The starting design is a minibinder of 89 residues, directed at a transcription factor zinc-finger domain-containing protein from Halodesulfovibrio spirochaetisodalis. Nothing here comes from a binding experiment: every structure and outcome is a prediction.

Target sequence: MVKYIEIEKSGQIYCSDCEQGWIKKFFLKKIKKDIFVCDECESLWFSLKGIILEQSDFFTGYLKRKGYITTEGFDDWDSILEDGDYVNFDEIKDFVEKHKIKVVVLE

Starting design: QISLGEMIENDIKYYGHQRGMPREYRELFHEYMDLVDQARRRYGRILRLEGDEEAAEEYEELIEEFNEIVEQILEVREELRELLEELQQ

A model of the two together, with the target as the first chain:
């Protein structure tokens, strides 16, 4: 569990692993579920709450282990994923407030 | 002798996990990742059109675009390597 969350004024959530990238939502077609990926270090979580509560996986490592992409790491990405928006803090605000997790707004 | 995909994966693990980096580094790595996304999207379309006689012109354009993007990836990668080396001195 992270001790605090860093966000932009506009609500983008900084990755707790690298502290530089933002968390982006993707729809993973094979499992028909949303996944959450840092746009820089590619840390991967399987739920919004997981960004706070759980250790990350590695995006391309996970996809390779499941056989969704080749060991080369290049494939038909549009057949595997649909891009979503960057996660906004509003989506986890109630959870963060309930659990009294500190929020730091970066300027 | 590693593939382009393996090189990119290694780069993300290495360059993407550098903490406390200045804005110049963060912007450069972001550019790298934007190019990687572009390459990934082109490659998928190339695979879909391979062997399609009706799409031969589009296929060749995609190959050219992909190769240009790869060249840019390699250029930015070298810039990342140089900048990180300077920051670690």
């Amino acid at each position: 569990m992270v001790k605090y969350i860093e966000i932009e004024k506009s609500g983008q959530i900084y990755c707790s692993d690298c502290e530089q990238g933002w968390i982006k939502k993707f729809f993973l077609k094979k499992i028909k579920k949303d996944i959450f990926v840092c746009d820089e270090c590619e840390s991967l979580w399987f739920s919004l709450k997981g960004i706070i509560l759980e250790q990350s996986d590695f995006f391309t490592g996970y996809l390779k282990r499941k056989g969704y992409i080749t060991t080369e790491g290049f494939d038909d990405w549009d057949s595997i994923l649909e891009d979503g928006d960057y996660v906004n803090f509003d989506e986890i605000k109630d959870f963060v407030e309930k659990h009294k997790i500190k929020v730091v707004v970066l300027e | 002798q590693i593939s382009l995909g393996e090189m990119i994966e290694n780069d993300i693990k290495y360059y993407g996990h550098q903490r406390g980096m200045p804005r110049e580094y963060r912007e450069l790595f972001h550019e790298y990742m934007d190019l990687v996304d572009q390459a990934r999207r082109r490659y998928g379309r190339i695979l879909r059109l391979e062997g399609d006689e009706e799409a031969a012109e589009e296929y060749e354009e995609l190959i050219e675009e992909f190769n240009e993007i790869v060249e840019q990836i390699l250029e930015v990668r070298e810039e990342l390597r140089e900048l990180l080396e300077e920051l670690q001195q």

The binder rests on a largely acidic surface made mostly of loops. Its L4 and I8 (helix 1), A39, R40 and Y43 (helix 2) and F66 (helix 3) gather around target F74, while its I12 lies against target C41, E42 and F58. Salt bridges join binder E9 to target K64, and binder R19, R40, R41 and R48 to target E19, E42, D83 and D76, respectively.

Each candidate is made from, and compared with, the working design, meaning the best so far. Mutated positions always belong to the binder.

## Candidate 1

Problem: What follows from H to R at position 30 and R to T at position 42, both in helix 2?

Solution: The candidate outperforms the start in silico and becomes the working design. Binder H30 only grazes target D39 and E40, whereas R30 forms salt bridges with both and hydrogen bonds to the D39 backbone. Position 42 makes no lasting contact either way. A long, positive side chain reaching an acidic loop is the likely explanation, although the mutations are not tested separately.

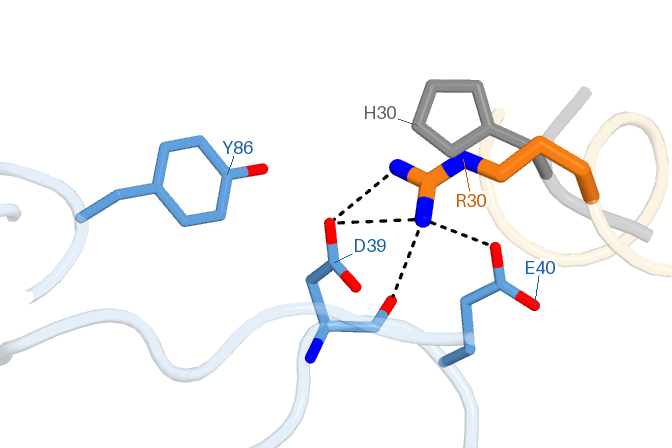
H to R at position 30 near target D39 and E40, with the old side chain gray, the new one orange and target residues blue. Here and below, any dashes link polar atoms that lie close in one sampled model; the text goes by what most predictions agree on, which may be fewer bonds.

## Candidate 2

Problem: How does R to Q at position 40, in helix 2, affect the design?

Solution: Predicted affinity falls sharply, and no reliable complex emerges. Binder R40 pairs with target E42 while lying against target F74 and W77. Glutamine is shorter and neutral, so it probably cannot serve both the acid and the aromatic rings.

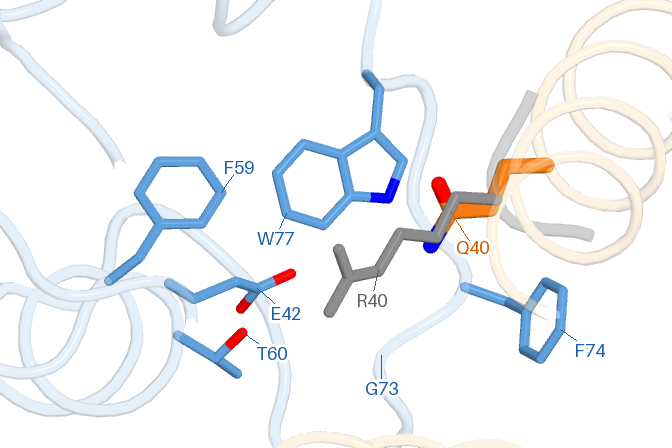
R to Q at position 40, with target E42, F74 and W77.

## Candidate 3

Problem: Helix 2 takes R to L at position 26, R to E at position 40 and R to K at position 48. What happens?

Solution: The candidate underperforms badly in silico, and its placement is uncertain. In the working design, binder R26 touches target Q20 and binder R48 pairs with target D76. Putting an acid at position 40, beside target E42, is the main suspect given candidate 2, but the other mutations may contribute.

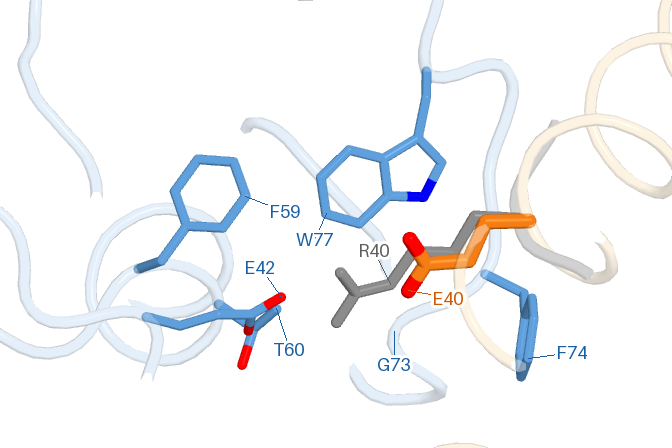
R to E at position 40, laid onto the earlier design's pose, near target E42, F74 and W77.

## Candidate 4

Problem: What is the effect of Y to W at position 43, in helix 2?

Solution: Predicted affinity falls. Like the tyrosine, binder W43 rests against target F74 and D75, and it adds a hydrogen bond to the F74 backbone. The contacts do not explain the decline.

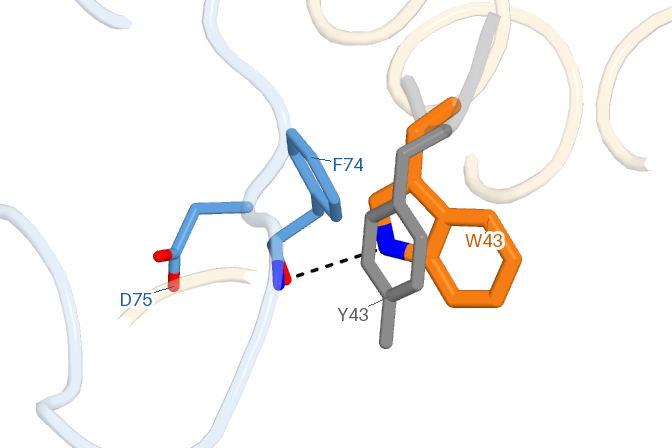
Y to W at position 43, beside target F74 and D75.

## Candidate 5

Problem: How does the design respond to R to H at position 30 with F to L at position 66, in helix 3?

Solution: It underperforms in silico. Binder H30 hydrogen bonds to target E40 but lacks the arginine's salt bridges, and the smaller binder L66 no longer holds contact with target F74. Either loss could be responsible.

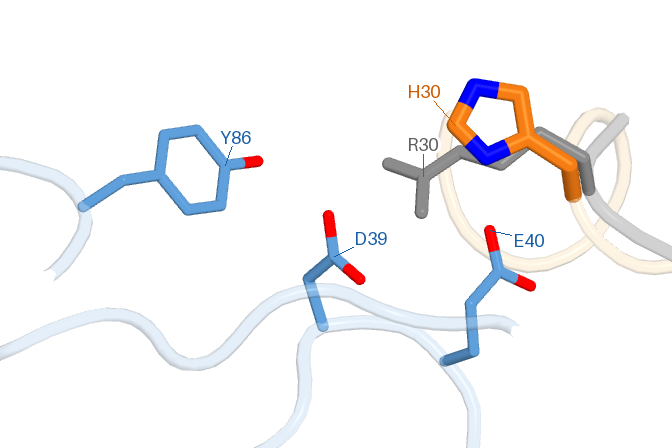
R to H at position 30, near target D39 and E40.

## Candidate 6

Problem: What does I to A at position 12, in helix 1, do?

Solution: It lowers predicted affinity. Binder I12 fits against target C41, E42 and F58, while alanine merely brushes C41. Contacts appear elsewhere, including binder H17 with target D17, but apparently do not make up for the lost hydrophobic packing.

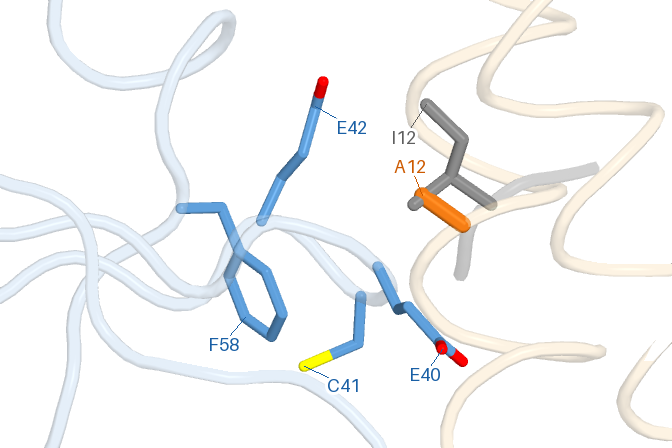
I to A at position 12, with target C41, E42 and F58.

## Candidate 7

Problem: What comes of R to S at position 19, in the loop after helix 1, plus F to L at position 29, in helix 2?

Solution: The pair underperforms in silico. Binder R19 forms a salt bridge with target E19 and hydrogen bonds to the backbone of target S16 and D17, all of which the short serine gives up. Binder L29 still touches target E40, so position 19 is the likelier cause.

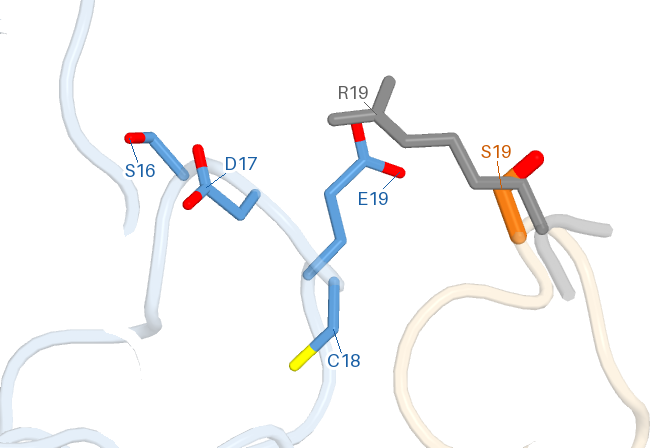
R to S at position 19, near target S16, D17 and E19.

## Candidate 8

Problem: How does M to K at position 33, in helix 2, fare?

Solution: Predicted affinity rises, and this becomes the working design. The methionine simply lies against target E42. Binder K33 forms a salt bridge with that residue, hydrogen bonds to the backbone of target D39, and touches both D39 and target E40. Lysine seems to suit this acidic stretch by keeping a flexible carbon chain and adding a charged tip.

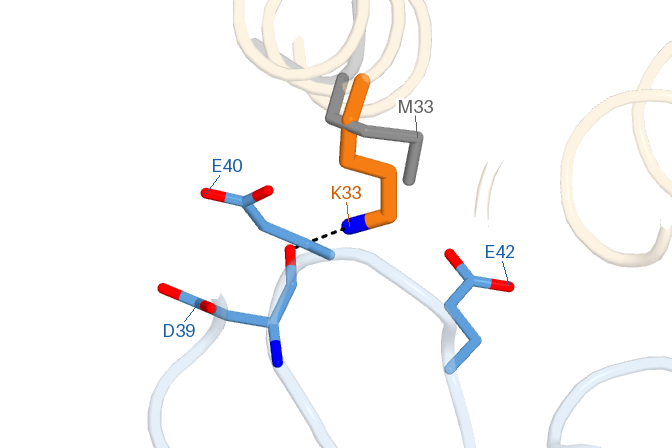
M to K at position 33, with target D39, E40 and E42.

## Candidate 9

Problem: What results from I to L at position 12 together with K to R at position 33?

Solution: Predicted affinity falls steeply. Binder L12 touches target F58 in place of C41. Binder R33 keeps the salt bridge with target E42 but loses contact with target D39, including the backbone hydrogen bond. Charge and hydrophobicity are preserved, so shape probably matters at one or both sites.

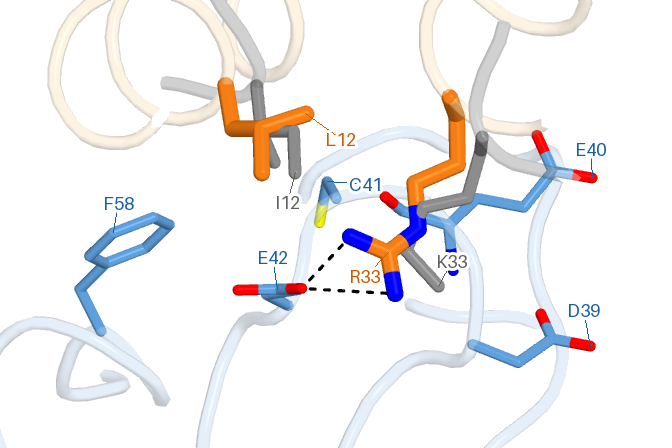
K to R at position 33 and I to L at position 12, near target D39, C41, E42 and F58.

## Candidate 10

Problem: What happens with R to L at position 40?

Solution: The candidate underperforms by a wide margin in silico. Leucine still meets target F74 and W77, but cannot form the salt bridge with target E42. Binder A39 also loses target F74, and binder Y43 loses target D75. Hydrophobic contact alone appears insufficient here.

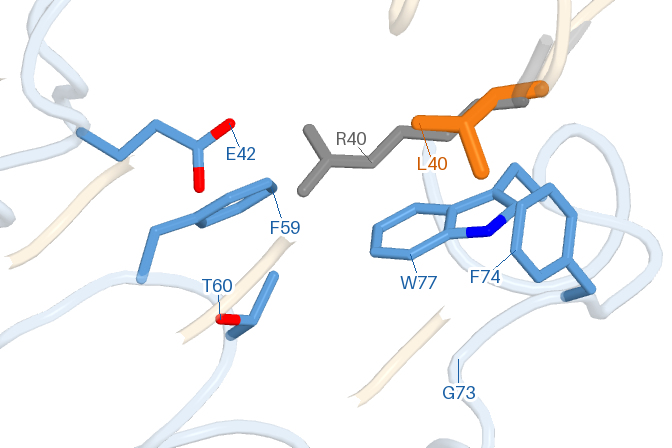
R to L at position 40, among target E42, F74 and W77.

## Candidate 11

Problem: Consider S to L at position 3, in the opening loop, with F to M at position 29 and D to E at position 37, in helix 2. What is the result?

Solution: Predicted affinity falls. Binder L3 gives up the serine's contact with target E72, and binder K33 no longer rests against target D39. Binder M29 stays against target E40, while binder E37 escapes the aspartate's like-charge approach to target E42. The losses may outweigh that relief, but no single mutation can be blamed.

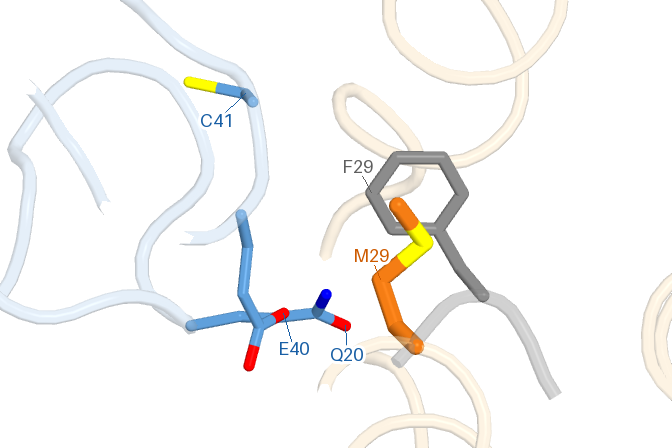
F to M at position 29, near target Q20, E40 and C41.

## Candidate 12

Problem: What follows from Y to V at position 14 (helix 1), Q to L at position 18 (the next loop) and Y to R at position 59 (helix 3)?

Solution: The candidate outperforms in silico, and all three mutations enter the working design. Unlike the glutamine, binder L18 settles against target C18 and Q20. Binder R19 and R30 gain packing with target E19 and Q20, respectively, while binder H17 leaves target C41. The leucine's nonpolar surface plausibly helps, although positions 14 and 59, which hold no target contact, could act indirectly.

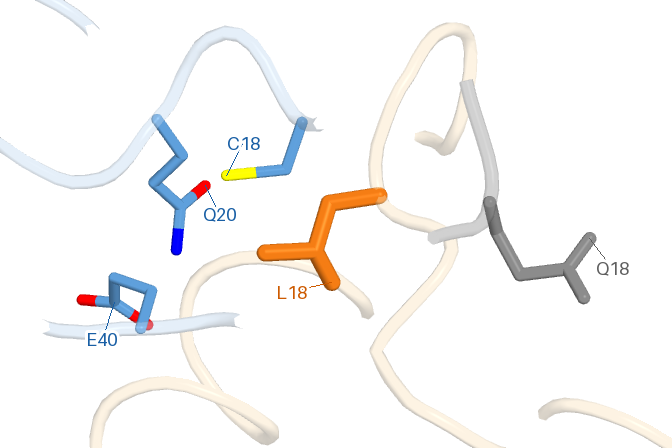
Q to L at position 18, with target C18, Q20 and E40.

## Candidate 13

Problem: How do F to K at position 29, R to Y at position 30 and L to H at position 47, all in helix 2, combine?

Solution: Predicted affinity falls a long way. The salt bridge with target E40 passes from binder position 30 to K29, and binder Y30 hydrogen bonds to the backbone of target Q20. Binder H47 keeps target D76 but loses D75, and binder L18 loses target C18 and Q20. The new polar contacts seemingly fail to replace the lost packing.

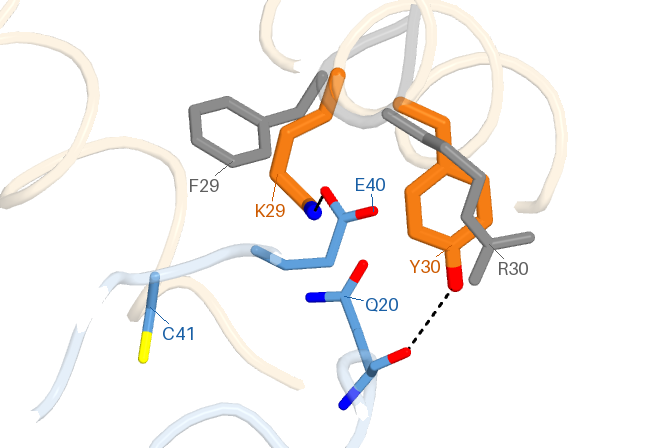
R to Y at position 30 and F to K at position 29, near target Q20, E40 and C41.

## Candidate 14

Problem: What is the outcome of E to K at position 6 (helix 1), I to A at position 12 and R to K at position 40?

Solution: The candidate heavily underperforms in silico, with no dependable binding arrangement. Binder E6 only skims target T71, but alanine at position 12 is already unfavorable alone. Lysine at position 40 keeps the charge yet lacks arginine's flat end group, which may matter beside target F74 and W77. Its own effect is not isolated.

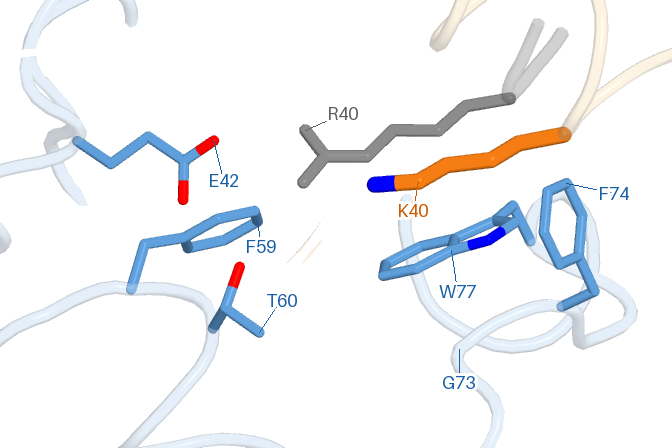
R to K at position 40, near target E42, F74 and W77.

## Candidate 15

Problem: What do F to N at position 29 and R to V at position 40 do together?

Solution: Predicted affinity falls drastically, and the binder cannot be placed with confidence. Asparagine removes the ring that lies against target E40, and the short, neutral valine cannot pair with target E42. Earlier single mutations suggest that position 40 could account for this by itself.

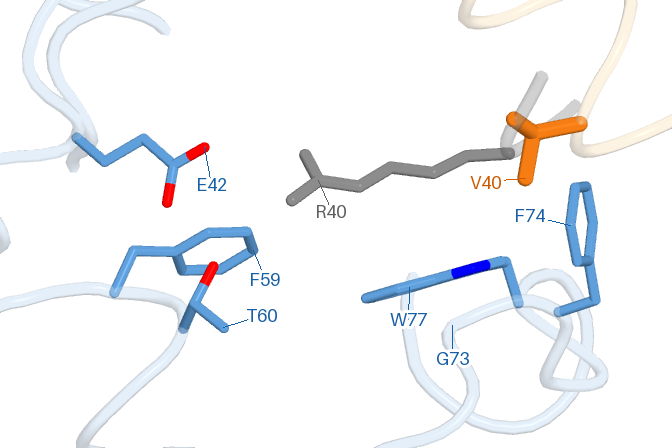
R to V at position 40, with target E42, F74 and W77.

## Candidate 16

Problem: How does Y to E at position 43 compare?

Solution: Predicted affinity is about level, and the working design keeps its tyrosine. Binder E43 still touches target F74 and hydrogen bonds to target W77 and the backbone of target D75, though it sits near D75's negative charge. Target F74 exchanges binder L4, I8 and A39 for binder I46 and L47. Gains and losses may cancel, so an aromatic ring seems dispensable here.

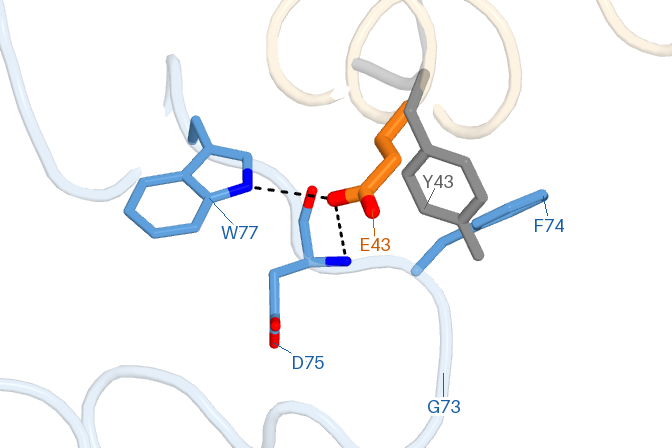
Y to E at position 43, beside target F74, D75 and W77.

## Candidate 17

Problem: What results from F to L at position 29, K to H at position 33 and Y to R at position 43?

Solution: In silico the candidate underperforms severely and yields no trustworthy complex. Histidine, shorter and mostly neutral, is unlikely to reproduce binder K33's bonds to target D39 and E42. The other mutations disturb side chains facing target E40 and F74, so the cause remains open.

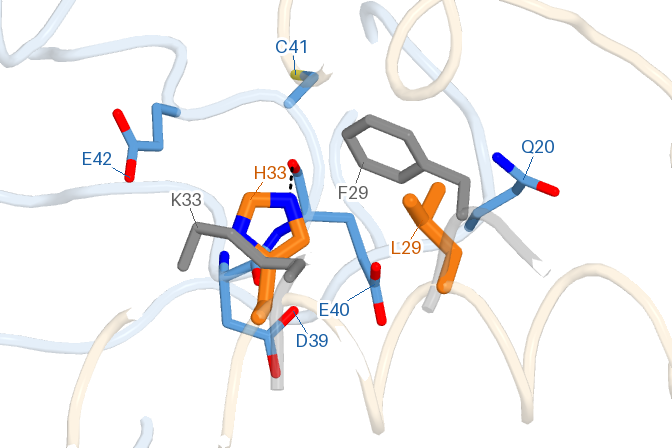
K to H at position 33 and F to L at position 29, near target D39, E40 and E42.

## Candidate 18

Problem: How does the design take R to K at position 30, R to I at position 40 and Y to L at position 43?

Solution: Predicted affinity falls greatly, and the docking is unresolved. Binder K30 could in principle still pair with target E40, but binder I40 has no charge to offer target E42. That fits the other results at position 40, without showing whether the other mutations are tolerated.

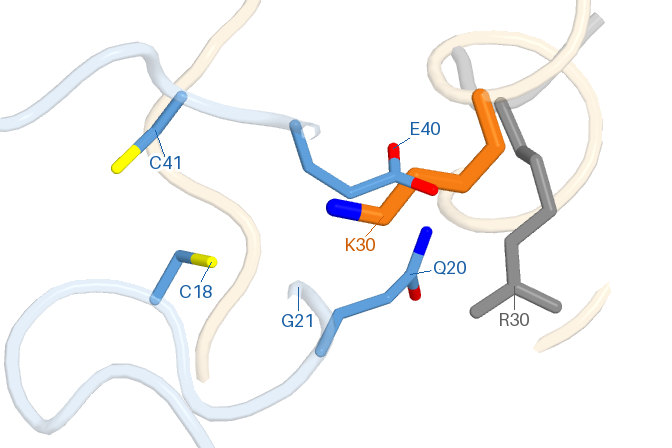
R to K at position 30, laid onto the earlier design's pose, near target Q20 and E40.

## Candidate 19

Problem: What happens with E to V at position 9, in helix 1, and R to E at position 30?

Solution: The candidate underperforms in silico. Binder V9 touches target F58 and T60 but loses the salt bridge with target K64. Binder E30 faces target E40 with a like charge instead of an opposite one. Both mutations spoil charge pairing, and either may explain the decline.

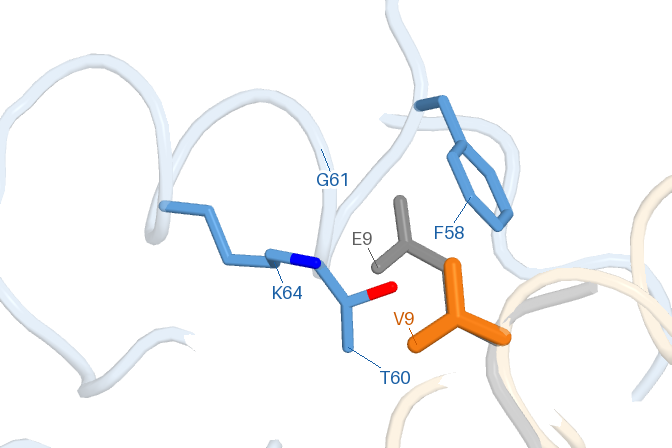
E to V at position 9, with target F58, T60 and K64.

## The final design

Candidate 12 is the best overall. It far outperforms the start in silico, and its interface is predicted with confidence. It carries Y to V at position 14, Q to L at position 18, H to R at position 30, M to K at position 33, R to T at position 42 and Y to R at position 59.

Final design: QISLGEMIENDIKVYGHLRGMPREYRELFREYKDLVDQARRTYGRILRLEGDEEAAEEREELIEEFNEIVEQILEVREELRELLEELQQ

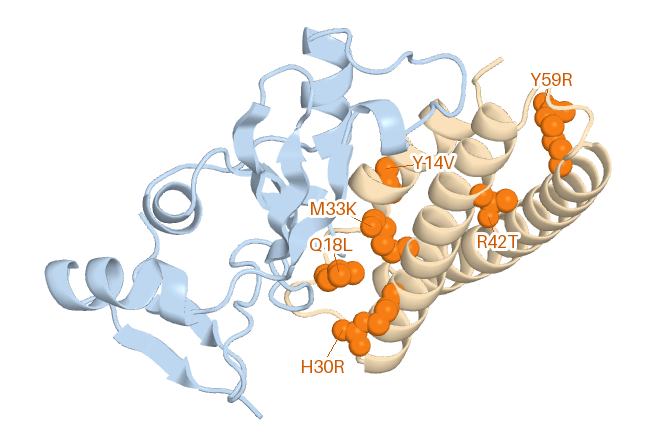
The whole final complex, with the target pale blue, the binder pale orange and side chains that differ from the start as orange spheres.

## What this target wants

The predictions favor positive side chains of the proper shape along the target's acidic surface. Foremost is binder R40, which joins target E42 to a contact with target F74 and W77. Every candidate replacing it fares far worse. Binder K33 is favored beside target D39 and E42. With less direct evidence, so are binder R30 at target E40, binder R19 at target E19 and, with the charges reversed, binder E9 at target K64.

The predictions also favor isoleucine at binder position 12, against target C41 and F58, and probably leucine at position 18, against target C18 and Q20. Nonpolar binder residues, including L4, I8 and F66, surround target F74. Position 43 accepts tyrosine or glutamate, but does worse with tryptophan.

They argue against removing the charge at position 40, shrinking position 12 and, more tentatively, placing an acid at position 30. Neither a conservative substitution nor an extra hydrogen bond guarantees that predicted affinity will hold.